# Minibinder variants against a DUF2267 domain-containing protein

The target is a DUF2267 domain-containing protein from Cyanophyceae.

Target sequence: MTGIATFDRTLEQTHTWVNDIAQILKCENKEQVFQGLRVTLHKLRDRLTVEEAAHLGAQLPVLLTGFYYEDWKPATNPDKTRSQGQFLQSVEEQLPAWESTNISIENLVRAVFNMISSRVSAGEVKEVINMMPDEIKQLWPEPMQAEVAASRQ

Starting binder sequence: MKWKEYRRKMRKIDRLLKEGKPADALIEAEKLIYRLSREVLEDPGDEEVREILKDLLKQVPKIQRRAGRVLWEQREAAENN

All structures and outcomes here are computed predictions, with no experimental measurement behind them.

## Step 1: V40Y

V40Y, in binder helix 2, is expected to reduce affinity relative to the starting design. Val40 rests against the target's Thr2, whereas the tyrosine cannot be placed reliably. A large ring may not fit beside this loop, though the uncertain structure leaves the cause open. The starting design remains the reference, meaning the best design so far, on which each mutation is made and judged.

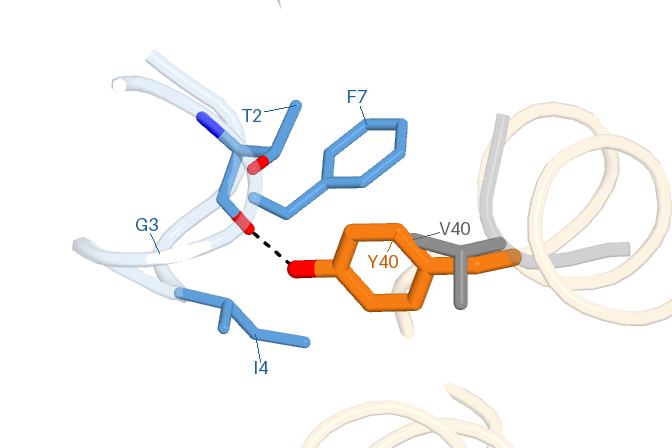
V40Y near target Thr2, Gly3, Ile4 and Phe7, with the old side chain gray, the new one orange and target residues blue. These views use one predicted model apiece and draw its polar contacts as dashes; only those that persist from model to model count as bonds in the text.

## Step 2: R75K

Predicted affinity is about the same with R75K, in helix 3, so the reference stands. Arg75 lies against the target's Glu51 and forms a salt bridge with it. Lysine gives up the packing but keeps the bridge, which suggests that positive charge is what matters here.

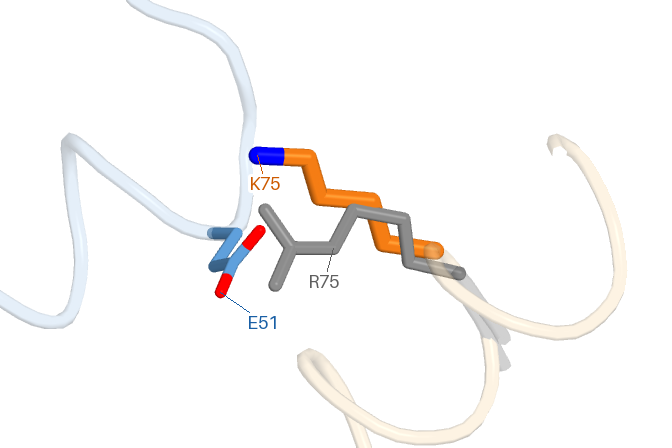
R75K beside target Glu51.

## Step 3: L41F

The helix 2 mutation L41F is expected to reduce affinity and is dropped. Leu41 touches the target's Phe7, but no dependable arrangement emerges for phenylalanine in its place. Aromatic rings can pair well when spacing and angle allow, and this site may lack room for the larger, more rigid group.

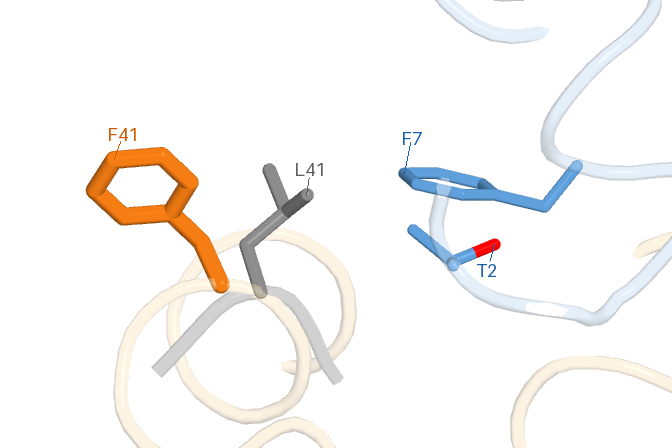
L41F with target Thr2 and Phe7.

## Step 4: Y34L

Y34L, also in helix 2, is expected to enhance affinity greatly. Tyr34 contacts the target's Phe67, and leucine keeps that contact while also settling against the neighboring Gly66. Glycine leaves the backbone of a helix exposed, and a compact nonpolar side chain probably fits there more closely than a long phenolic ring. This variant becomes the reference.

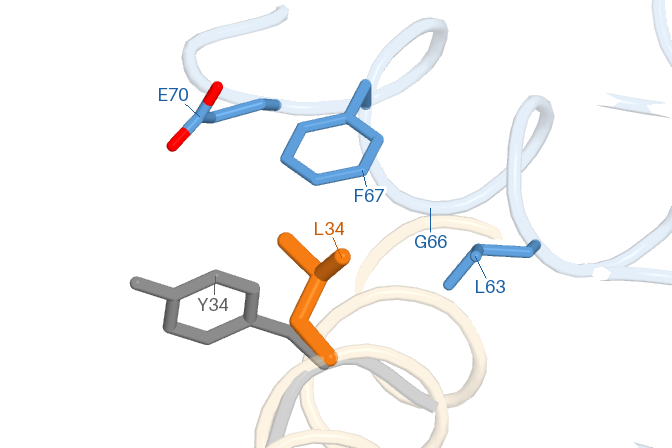
Y34L among target Leu63, Gly66, Phe67 and Glu70.

## Step 5: G68L

Adding G68L in helix 3 is expected to enhance affinity. Gly68 has no consistent contact with the target, while leucine reaches the target's Ala54 and His55. The gain plausibly comes from covering this surface, and leucine's stronger preference for helices may also help. The reference now carries Y34L+G68L.

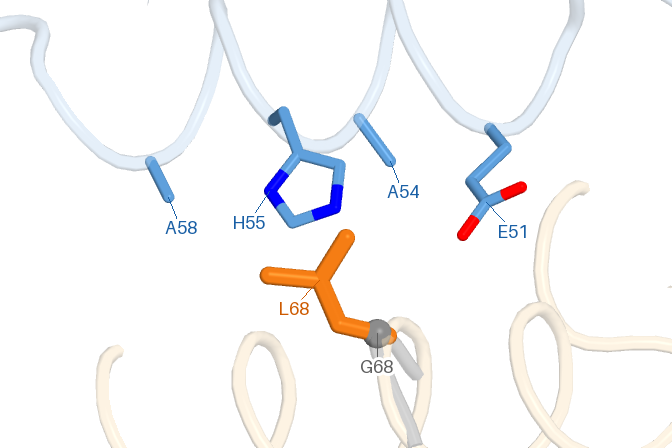
G68L facing target Glu51, Ala54, His55 and Ala58.

## Step 6: E30R

Reversing a charge in helix 2 with E30R leaves expected affinity essentially unchanged. Glu30 sits against the target's Gly66 and Tyr69. Arginine retains these contacts, reaches the target's Glu70 and hydrogen-bonds to the Gly66 backbone. The cost of immobilizing and desolvating a long side chain may offset the additions, and the mutation is not kept.

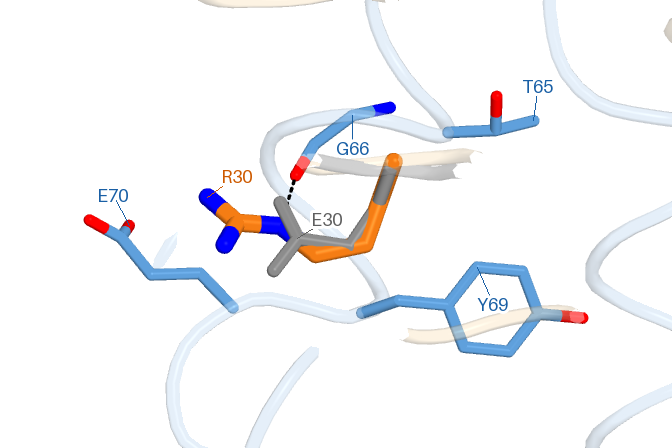
E30R with target Thr65, Gly66, Tyr69 and Glu70.

## Step 7: L34M

A reduction in affinity is expected from L34M, so Leu34 stays in helix 2. Methionine touches the target's Gly66 and Phe67 just as leucine does, but the adjacent binder residue Ile33 loses contact with Gly66. The longer, more flexible chain may disturb the close fit, even though it is also hydrophobic.

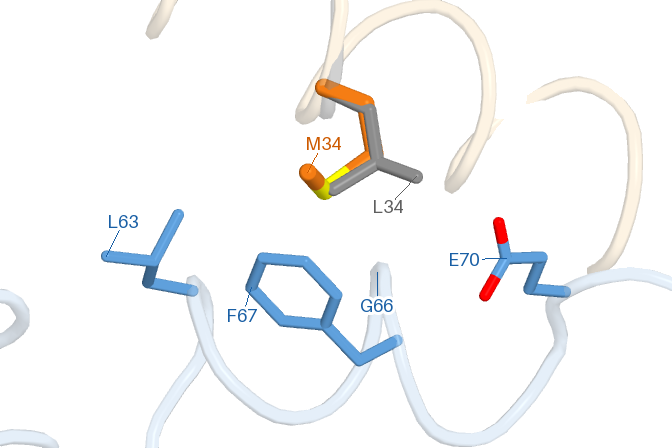
L34M near target Leu63, Gly66, Phe67 and Glu70.

## Step 8: L71M

L71M, in helix 3, is expected to have little effect on affinity and is not carried forward. Leu71 covers the target's Val50 and Glu51, and methionine extends this coverage to Ala54. Meanwhile the binder's Arg75 loses its packing against Glu51, so the gain and loss may cancel.

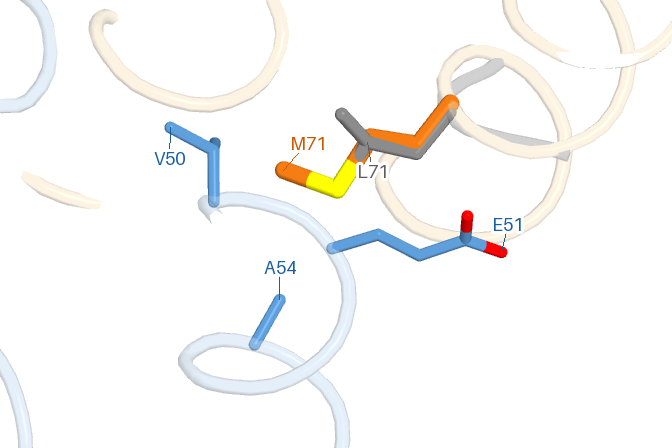
L71M opposite target Val50, Glu51 and Ala54.

## Step 9: Q64L

With Q64L in helix 3, affinity is expected to fall sharply, and the reference is unchanged. Gln64 contacts the target's Ala58, while the placement of leucine is uncertain. A nonpolar group might seem a natural partner for alanine, but glutamine's polar amide or unbranched stem may be needed. The contacts alone do not explain so large a loss.

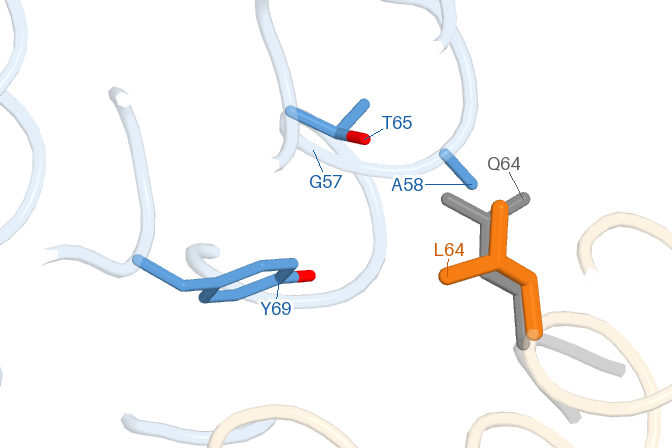
Q64L with target Gly57, Ala58, Thr65 and Tyr69.

## Step 10: Q64W

Q64W, at the same position, is expected to reduce affinity greatly. Tryptophan keeps the contact with the target's Ala58 and spreads onto its Thr65 and Tyr69. Elsewhere, binder Ile33 parts from target Gly66, and binder Leu71 from target Val50. Losses on both binder helices suggest that the bulky ring wedges the surfaces apart. Gln64 is retained.

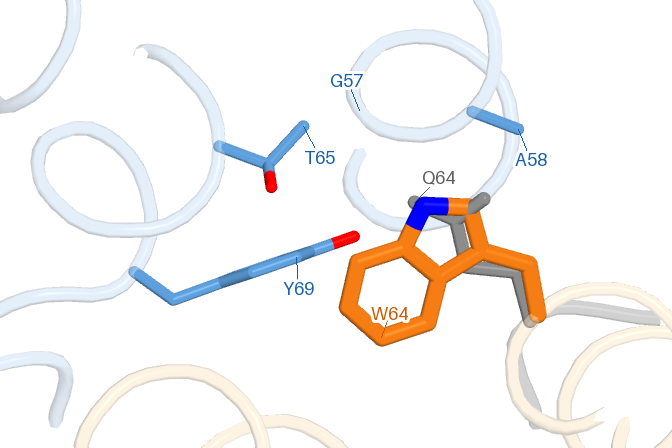
Q64W among target Gly57, Ala58, Thr65 and Tyr69.

## Step 11: I33H

A large reduction in affinity is predicted for I33H, in helix 2, and it is discarded. In the reference, Ile33 nestles against the target's Val62, Leu63 and Gly66. Histidine loses Gly66, and the binder's Leu57 and Val60 come away from target Val62.

Binder Glu30 gains packing and a hydrogen bond with target Thr65, along with a hydrogen bond to the Gly66 backbone. A polar ring probably disrupts the hydrophobic cluster around Val62 by more than these new interactions can repay.

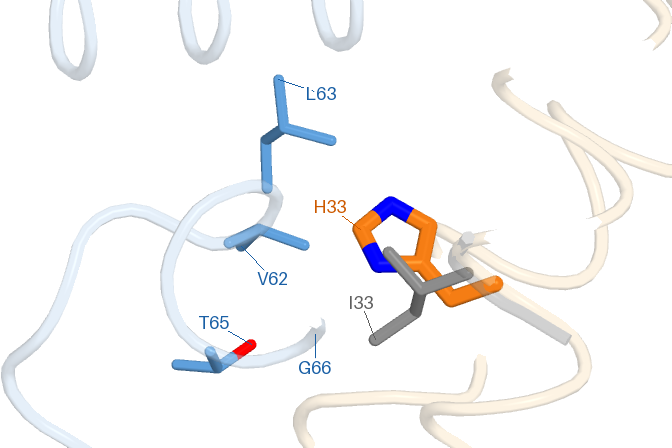
I33H beside target Val62, Leu63, Thr65 and Gly66.

## Step 12: R75Q

Removing a charge from helix 3 with R75Q is expected to reduce affinity substantially. Arginine's salt bridge to the target's Glu51 disappears, and the shorter, neutral glutamine only grazes that residue. Since lysine is tolerated in step 2, the charge pair appears to be the essential feature. The reference keeps Arg75.

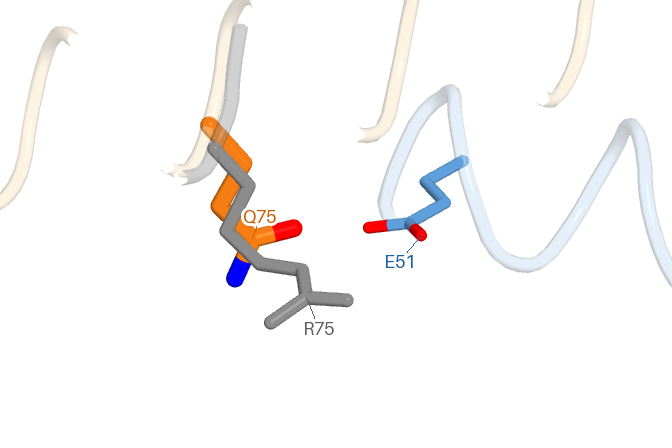
R75Q opposite target Glu51.

## Step 13: L57W

L57W, in helix 3, is expected to leave affinity about where it is. Tryptophan preserves leucine's contacts with the target's Thr6, Phe7 and Val62, adds Leu63 and hydrogen-bonds to Thr10. In addition, binder Glu30 meets target Glu70, binder Leu53 meets target Ile4, and binder Gln64 hydrogen-bonds to the backbone of target Gly57. The site seems to have room for the ring, but the contacts do not explain why nothing is gained. Leu57 stays.

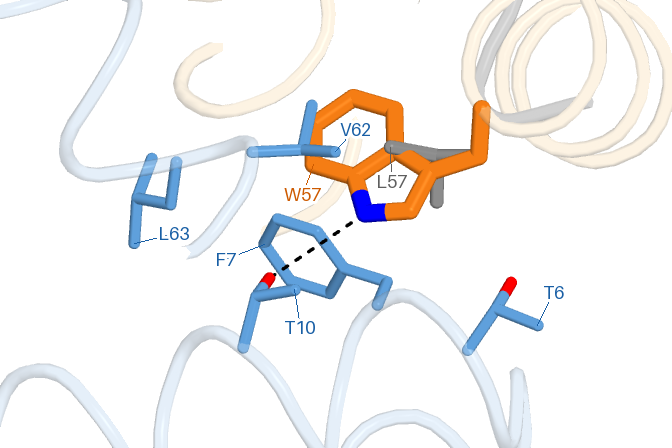
L57W with target Thr6, Phe7, Thr10, Val62 and Leu63.

## Step 14: L34Y

Returning to the starting residue in helix 2 with L34Y is expected to reduce affinity greatly. Leucine's contacts with the target's Gly66 and Phe67 are lost, and tyrosine finds no lasting partner. This agrees with step 4 and indicates that the preference for leucine holds with binder Leu68 present. The reference stands.

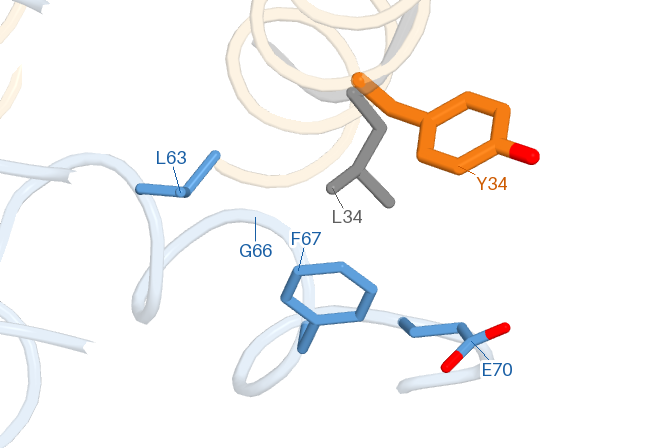
L34Y near target Leu63, Gly66, Phe67 and Glu70.

## Step 15: E30G

Trimming away a helix 2 side chain with E30G is expected to enhance affinity. Where glutamate lies against the target's Gly66 and Tyr69, glycine merely brushes Gly66, and binder Leu26 gains a contact with target Ala54.

Removing bulk may let the helix sit closer, outweighing glycine's usual cost to helix stability. Relief of repulsion from the target's Glu70 seems a weaker explanation, because E30R also removes the negative charge without benefit. The reference becomes E30G+Y34L+G68L.

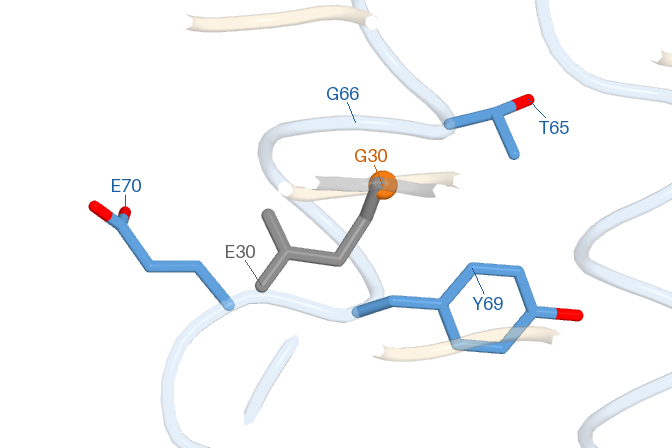
E30G facing target Thr65, Gly66, Tyr69 and Glu70.

## Step 16: L41I

No appreciable change in affinity is expected from L41I, in helix 2, and it is not adopted. In the current reference, Leu41 touches the target's Phe7 and Leu11, while isoleucine reaches only Phe7. Taken with step 3, this suggests that a medium-sized aliphatic group against Phe7 is enough.

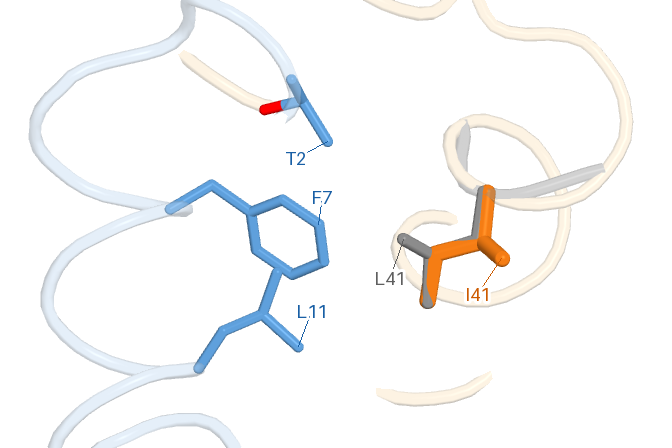
L41I with target Thr2, Phe7 and Leu11.

## Step 17: R75K

Made on the current reference, R75K again leaves predicted affinity about level. As before, lysine in helix 3 keeps the salt bridge to the target's Glu51 without arginine's packing. Either cation appears to serve, and Arg75 remains.

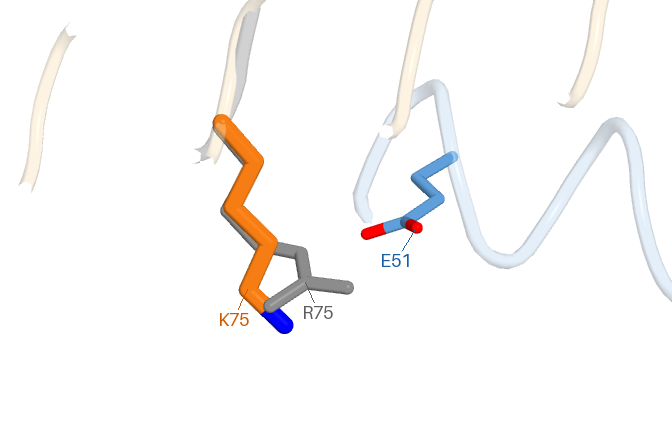
R75K next to target Glu51.

## Step 18: L71Y

L71Y, in helix 3, is expected neither to enhance nor to reduce affinity noticeably. Tyrosine adds the target's Ala54 to leucine's contacts with Val50 and Glu51. Binder Gln64 gains a hydrogen bond to the backbone of target Gly57, while binder Arg75 loses its packing against Glu51. As with methionine, the exchange seems to balance, and Leu71 is kept.

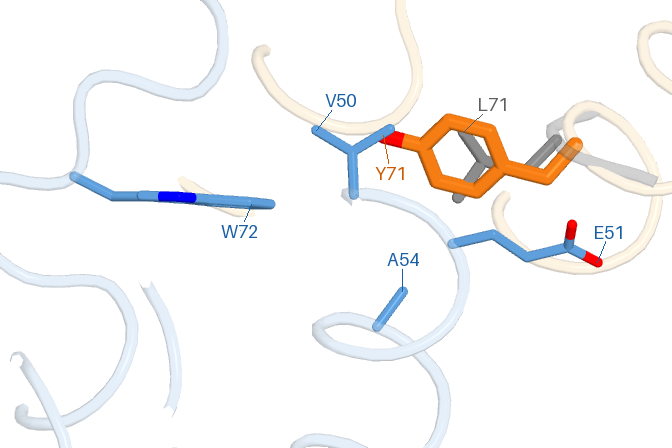
L71Y among target Val50, Glu51, Ala54 and Trp72.

## Step 19: L34V

Expected affinity holds roughly steady with L34V, in helix 2, so the reference is unchanged. Leu34 now contacts the target's Gly66, Phe67 and Glu70, and valine gives up only Glu70. Set beside methionine and tyrosine, this points to a preference for short, branched, nonpolar side chains, although valine is tested only with binder Gly30 present.

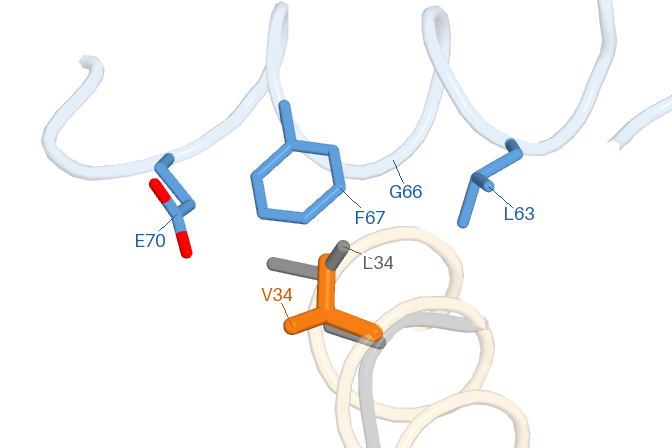
L34V beside target Leu63, Gly66, Phe67 and Glu70.

## E30G+Y34L+G68L and what the target favors

The best design overall is E30G+Y34L+G68L. Its interface is modelled with confidence, and the mutations together are expected to enhance affinity greatly over the start.

Final binder sequence: MKWKEYRRKMRKIDRLLKEGKPADALIEAGKLILRLSREVLEDPGDEEVREILKDLLKQVPKIQRRALRVLWEQREAAENN

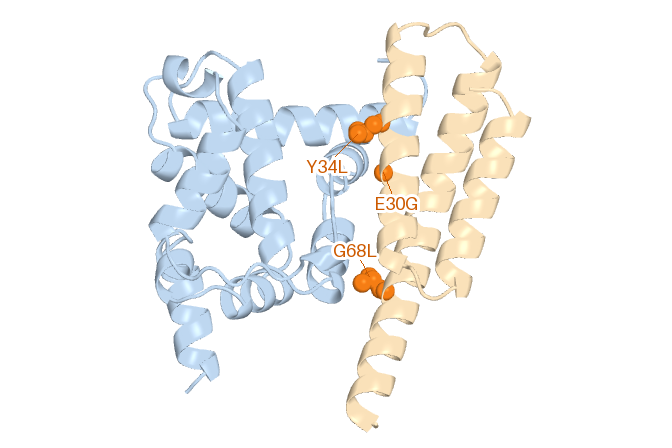
The whole final complex, with the target pale blue, the binder pale orange and the side chains that differ from the start as orange spheres.

The predictions favor a close, mostly nonpolar fit between binder helix 2 and the target's Val62, Leu63, Gly66 and Phe67. On the binder, this means glycine at position 30, isoleucine at 33 and leucine or valine at 34. The target's Phe7 anchors another hydrophobic patch, which accepts leucine or isoleucine at binder position 41 and leucine or tryptophan at 57. Binder Ala23 and Ile27 cover the target's Trp72 and Pro74, but their preferences are untested.

Along helix 3, the predictions favor glutamine at 64 against target Ala58, leucine at 68 over target Ala54 and His55, and arginine or lysine at 75 to pair with target Glu51. Binder position 71 is permissive, taking leucine, methionine or tyrosine about equally well.

The binder changes to avoid, by predicted affinity, are tyrosine at 34 or 40, methionine at 34, phenylalanine at 41, histidine at 33, leucine or tryptophan at 64, and loss of the positive charge at 75. Extra contacts alone are a poor guide, since larger side chains often add them without benefit, sometimes at the expense of packing elsewhere.